The target is a dehydrogenase from Diptera, or possibly one domain of it: MERWRGKVAIVTGASSGIGAVTVKALANAGMITFGLARRVERVDELKKDLSAEAVDRLHSVRCDVTKEEDILAAFQLVEEKCGGVDVLINNAGQLKGAVSVLDAGNTQVIRDVIDTNVVGLALCSREAFQSMKRRSVDGHIVHINSILGHTVATTGKLNVYPASKFAVTALTETMRHELRLAGTKIKVTSISPG

The starting design was an 80-residue minibinder: DEEIEEEARRKAKEFFEKGSSPASLIMSLIIEVFEEYGLYGDLNVPLPISDEMDDEEEKFEVVYETLVRVIRESEERRRQ

Here is the predicted structure of the unmutated complex.
């Protein structure tokens, strides 16, 4: 992690799971790390697991990735405090299981899943790119996708979740092409857990 | 390609020494992407592990196979 020491990371969905362990690891490794979550107190609780030096590197930011104003405010805060983002980890996501895509009255579940997993990911990636572009930084964007971004489960009721993760697969390719056309060396890594 | 397989096995062992939960394994992979495997190009990393897998040897084999693919892809990018 020597090349990334002192560099700035944003991790969405930082309050639990992959996001929580990742913000701790990045802060311990010497990155200035912003954990974005709706419940910032849970990100602050992660500081108990950090070394004395790493505690000051982890910052919590309240951000609902379904709200563009929250995304813009979070990236502006990072710009003001640290000059801008070098690494983005798009981890925020919702499964919202036990709902059929064909169930009556499921509109809000559909919107919540798409707005989090697709729209929020796209908007955070846009803001990260704009920050990297302004600063001429060859950063890195990581998408936490799913095996369901590459195949559809034949069991269970998963509403539009697989569709949202297929969209992440497509966005990954779209972003890679556009980053090359813009002449950047910004990297995009897609990780598809099961 | 024995070299790639030996590296993948060594790294998989290192990951499991740090923790064997899916979240920990994914975090360890993210760190290795930043340290080495993502330096030379874009990566697609299938990692079909979940909280419902309770067989540690099965999880190890999945992580090992993923690392073989990631190391091979990284080497191909490096040559470009």
């Amino acid at each position: 992690m020597e090349r990334w020491r002192g560099k700035v990371a944003i991790v969405t969905g930082a309050s639990s799971g992959i996001g929580a362990v990742t913000v701790k690891a990045l802060a311990n490794a010497g990155m200035i790390t912003f954990g974005l979550a709706r419940r910032v107190e849970r990100v602050d609780e992660l500081k108990k697991d950090l070394s004395a030096e790493a505690v000051d590197r982890l910052h919590s930011v309240r951000c609902d990735v379904t709200k563009e104003e929250d995304i813009l405010a979070a990236f502006q805060l990072v710009e003001e405090k640290c000059g801008g983002v070098d690494v983005l980890i798009n981890n925020a996501g919702q499964l919202k299981g036990a709902v059929s895509v064909l169930d009556a009255g499921n509109t809000q579940v559909i919107r919540d899943v798409i707005d989090t997993n697709v729209v929020g990911l796209a908007l955070c990636s846009r803001e990260a790119f704009q920050s990297m572009k302004r600063r001429s930084v060859d950063g890195h964007i990581v998408h936490i996708n799913s095996i369901l971004g590459h195949t559809v489960a034949t069991t269970g009721k998963l509403n539009v979740y697989p569709a949202s993760k297929f969209a992440v697969t497509a966005l990954t390719e779209t972003m890679r092409h556009e980053l090359r056309l813009a002449g950047t060396k910004i990297k995009v890594t897609s990780i598809s857990p099961g | 390609d024995e070299e790639i397989e030996e590296e993948a096995r060594r790294k998989a062992k290192e990951f499991f020494e740090k923790g064997s939960s899916p979240a920990s394994l994914i975090m360890s992979l993210i760190i290795e992407v930043f340290e080495e495997y993502g330096l030379y190009g874009d990566l697609n990393v299938p990692l079909p592990i979940s909280d419902e897998m309770d067989d540690e040897e099965e999880k190890f084999e999945v992580v090992y196979e993923t690392l073989v693919r990631v190391i091979r892809e990284s080497e191909e990018r490096r040559r470009q």

The site had two parts. The binder's second helix lay against a largely hydrophobic surface that included target M1, W4, I18, V21, L26, V87 and I191. Beside it, a binder strand paired with the backbone of target S190 and S192, while a binder loop approached target R176 and R180. All structures and binding effects here were computed, and experiments might show something different.

## P48L

Binder P48, in the loop after the strand, only grazed target I147, S192 and G194. Carrying P48L, the modelled complex appeared far less stable than the starting design, which remained the running best. The variant could not be placed reliably on the target. Proline restricts the backbone, so it may have held binder L47 and I49 in position for their hydrogen bonds.

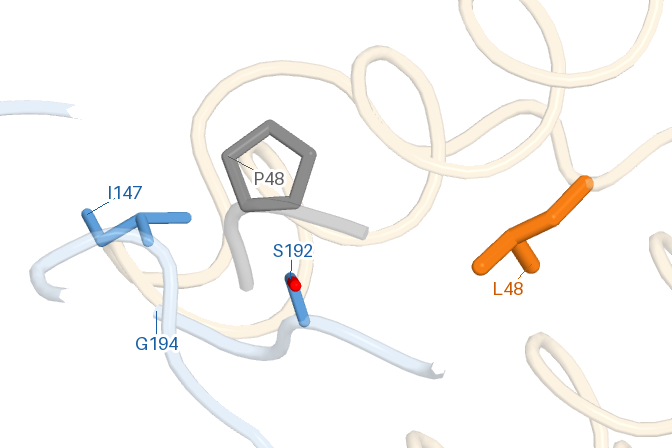
P48L laid onto the earlier pose, with the old side chain gray, the new one orange, and target I147, S192 and G194 blue. Each close-up shows one of several predicted models, with close polar atoms joined by dashes; the text counts only contacts that most of the models share.

## M27K

Binder M27, in the second helix, rested against target V21, T22 and A25. M27K is worth a look because it was predicted to impair binding severely, and it was dropped. No trustworthy pose emerged. Lysine probably brought a charge to a mostly nonpolar patch that could not compensate for the loss of surrounding water.

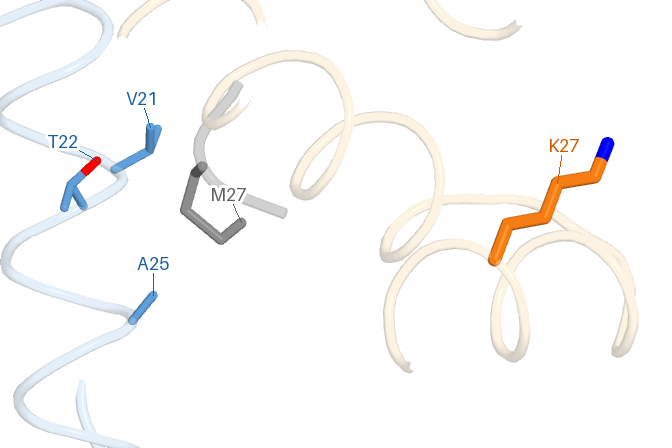
M27K laid onto the earlier pose, beside target V21, T22 and A25.

## I31E

One helical turn along, binder I31 touched target M1 and A25. With I31E, predicted affinity fell sharply, and the running best stood. Glutamate still reached target M1 but lost A25, and binder L29 lost target I191, although other helix contacts formed. A carboxylate was probably a poor match for these hydrophobic neighbors.

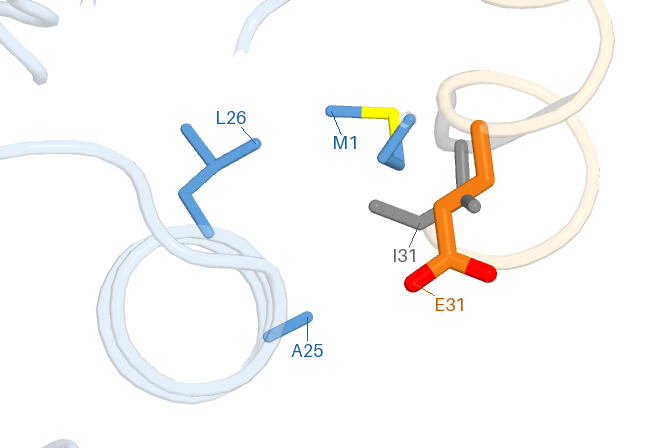
I31E with target M1, A25 and L26.

## I30V

Binder I30, also in the second helix, leaned on target I191. Applied to the running best, I30V was computed to be roughly binding-neutral and was not adopted. Valine kept that contact and added target I89 and V142. The position seemed to tolerate a slightly smaller branched side chain, but the extra contacts brought no clear benefit.

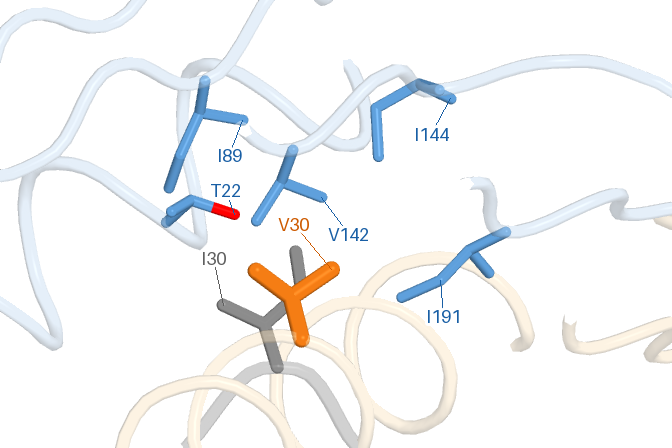
I30V with target T22, I89, V142, I144 and I191.

## V45S

Binder V45, in the strand, made backbone hydrogen bonds with target S190 and S192 and sat against I191. If tested, V45S should come out far behind the running best, so valine stayed. The variant's placement was too uncertain to describe contacts. Serine is small, polar and less inclined to form strands, so it may have weakened both packing and pairing.

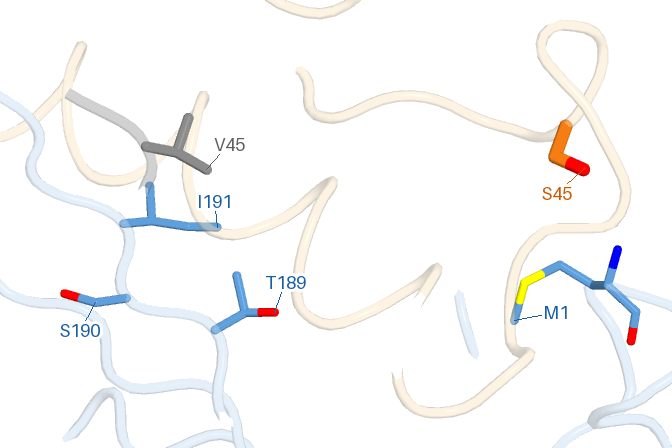
V45S laid onto the earlier pose, near target M1, T189, S190 and I191.

## V33Q

Binder V33, in the second helix, contacted target T189. Judged against the running best, V33Q conferred diminished predicted binding and was set aside. Glutamine still touched target T189, and binder N44 even gained a hydrogen bond to target E173. The contacts did not explain the decline, though fixing a flexible polar side chain in place may have carried a cost.

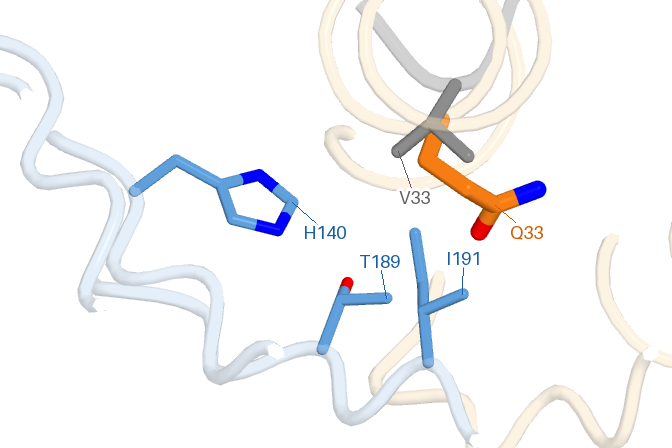
V33Q with target H140, T189 and I191.

## M27A

This substitution shortened binder M27, which lay across target V21, T22 and A25. Carrying M27A, the modelled complex appeared more stable, and the variant became the running best. Alanine kept target V21 and T22 but gave up A25, while binder A23 gained target V21. A small side chain may have let the binder and target helices settle together more comfortably. Lysine, being both long and charged, would have offered no such relief.

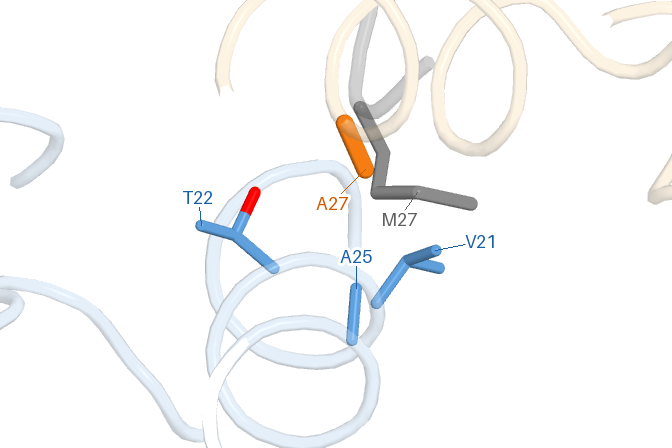
M27A with target V21, T22 and A25.

## L43V

Binder L43, in the strand, used its backbone to hydrogen-bond with target R176 and S190. L43V was predicted to impair binding and was not kept. Valine lost these bonds and only brushed target S190. Branching so close to the backbone may have shifted this end of the strand, which would show how a side chain can matter even where the backbone makes the contacts.

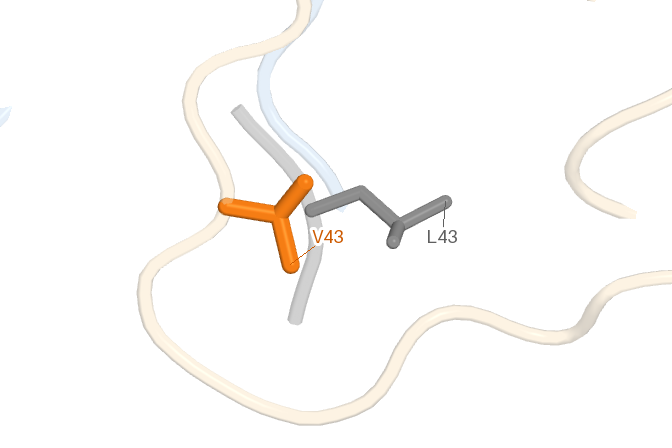
L43V, with the old binder laid onto the new pose and no target residue near enough to draw.

## V45I

This substitution added a carbon to binder V45, which paired with target S190 and S192 and touched I191. With V45I, affinity was expected to increase, and it joined M27A in the running best. Isoleucine preserved those interactions and also reached target T189, although binder D42 lost its salt bridge to target R180. Taken with the serine result, this suggested that the position rewarded hydrophobic bulk in a strand-favoring shape.

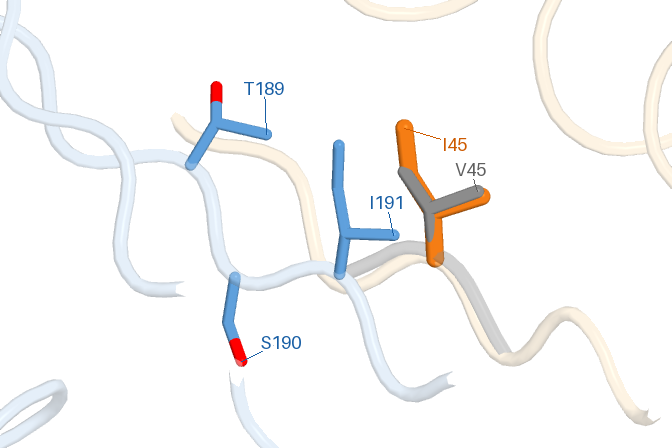
V45I with target T189, S190 and I191.

## I26E

Binder I26, in the second helix, nestled against target I18 and P193. Applied to the running best, I26E strongly disfavored binding in the prediction and was discarded. Glutamate touched the same residues, and binder I30 gained target I144. The likely penalty was chemical, since a charge now sat against nonpolar side chains that could not pair with it.

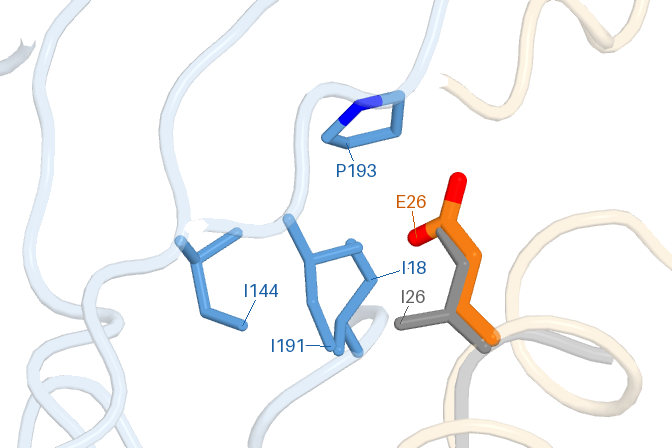
I26E with target I18, I144, I191 and P193.

## E35I

Binder E35, late in the second helix, touched target M1 and hydrogen-bonded to its backbone, while its own backbone bonded to target R3. In a test, E35I would be expected to trail the running best, so glutamate stayed. Isoleucine kept contact with target M1 but made neither bond, and binder I31 lost target M1. The missing polar interactions were a plausible cause.

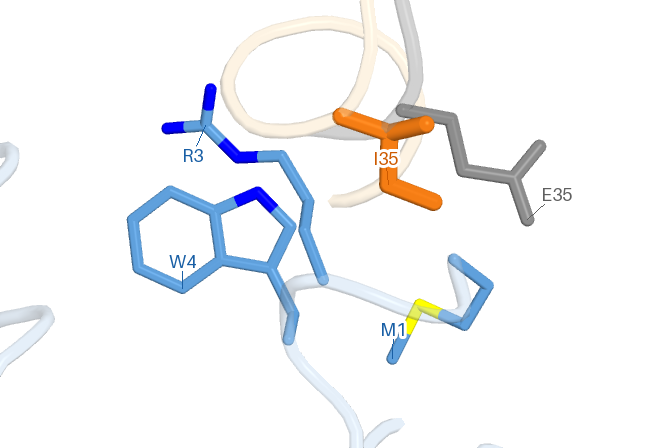
E35I with target M1, R3 and W4.

## E35L

Here leucine replaced binder E35, the partner of target M1 and R3. Judged against the running best, E35L conferred greatly diminished predicted binding and was rejected. Leucine reached target M1, W4, V87 and H140, with a backbone hydrogen bond to W4. However, glutamate's bonds disappeared, binder F34 lost its bond to target W4, and binder L29 and V33 lost target I191 and T189, respectively. Both hydrophobic replacements suggested that glutamate helped position the helix, and leucine may also have drawn it out of place.

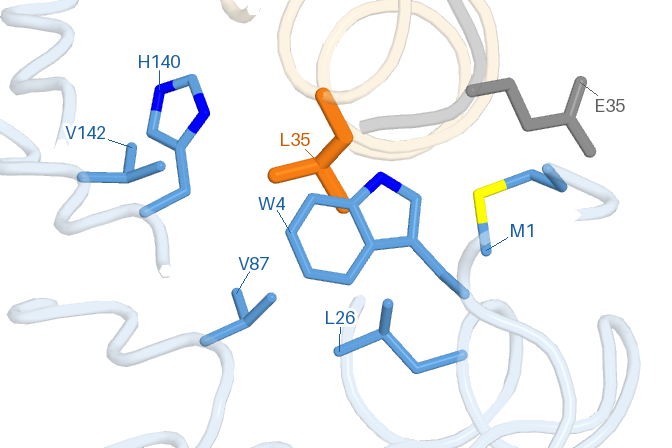
E35L, with the old binder laid onto the new pose, among target M1, W4, L26, V87, H140 and V142.

## D42E

Binder D42, in the loop before the strand, lay against target R176, formed a salt bridge with it, and hydrogen-bonded to the backbone of target V188. Carrying D42E, the modelled complex appeared less stable than the running best, so aspartate was retained. Glutamate kept these interactions and added a salt bridge to target R180, but binder V33 and I45 both lost target T189. The longer side chain may have fitted at the expense of nearby packing.

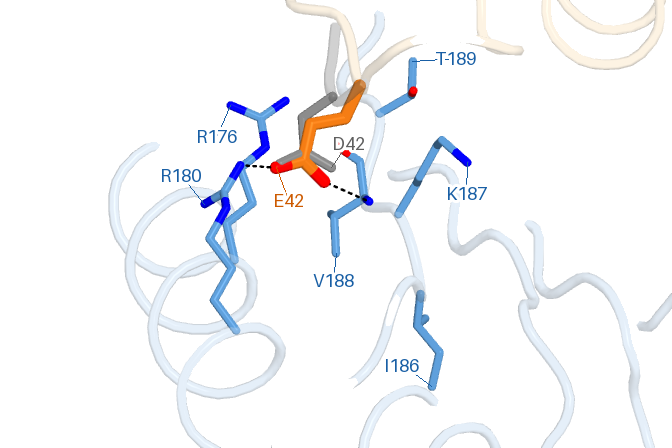
D42E with target R176, R180, K187, V188 and T189.

## Y40E

Binder Y40, in the same loop, made only glancing contact with target K187. Y40E was predicted to impair binding and was left out. Despite their opposite charges, glutamate formed no salt bridge with target K187 and scarcely touched it. Binder D42 gained contacts while binder I45 lost target T189, so the loop may have shifted, but the contacts gave no clear explanation.

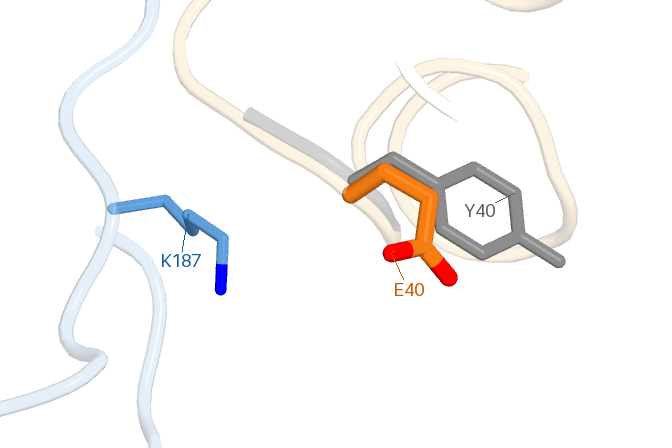
Y40E with target K187.

## F34I

Binder F34, in the second helix, sat among target M1, W4, L26, V87, I89, H140 and V142, with a backbone hydrogen bond to W4. With F34I, predicted affinity increased, and the substitution entered the running best. Isoleucine kept the bond and touched target M1, W4, V87 and H140, while binder E35 gained hydrogen bonds to the backbone of target E2 and R3. The smaller side chain may have seated the helix better against the target's N-terminus, outweighing the lost ring contacts.

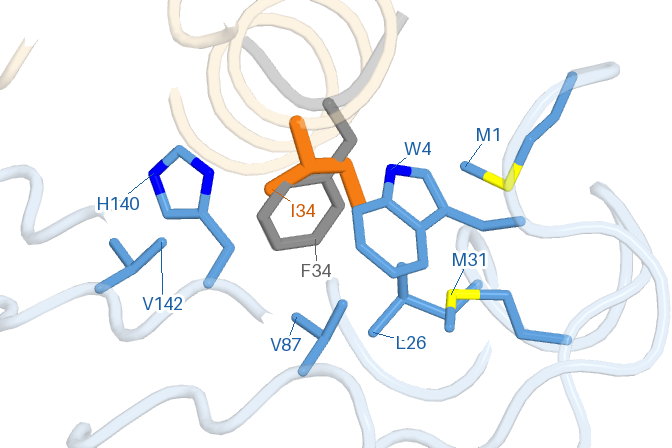
F34I with target M1, W4, L26, V87, H140 and V142.

## The resulting design and the target's preferences

The best design in the series carried M27A+F34I+V45I and was predicted to bind far better than the start: DEEIEEEARRKAKEFFEKGSSPASLIASLIIEVIEEYGLYGDLNIPLPISDEMDDEEEKFEVVYETLVRVIRESEERRRQ

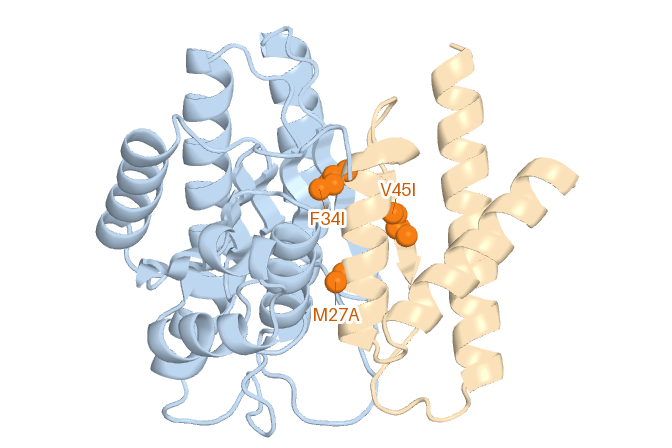
The whole final complex, with the target pale blue, the binder pale orange, and the side chains of M27A+F34I+V45I as orange spheres.

The predictions favored a hydrophobic helix face with side chains sized to the site. On the binder, that meant isoleucine at 26 against target I18 and P193, alanine at 27 against target V21 and T22, and isoleucine at 31 against target M1 and A25. Binder position 30 accepted isoleucine or valine, 33 preferred valine to glutamine, and 34 preferred isoleucine to phenylalanine beside target W4.

They also favored backbone pairing from binder L43, I45, L47 and I49 to target S190, S192 and G194, with isoleucine at 45 covering target I191 and proline kept at 48. Acidic binder residues suited places with polar partners: E35 at the target's N-terminal backbone, and the short D42 at target R176 and R180.

The binder changes to avoid, by these predictions, were glutamate at 26, 31 or 40, lysine at 27, serine at 45, and isoleucine or leucine at 35. Even the conservative D42E and L43V were disfavored, and a longer list of contacts was no guarantee of better predicted binding.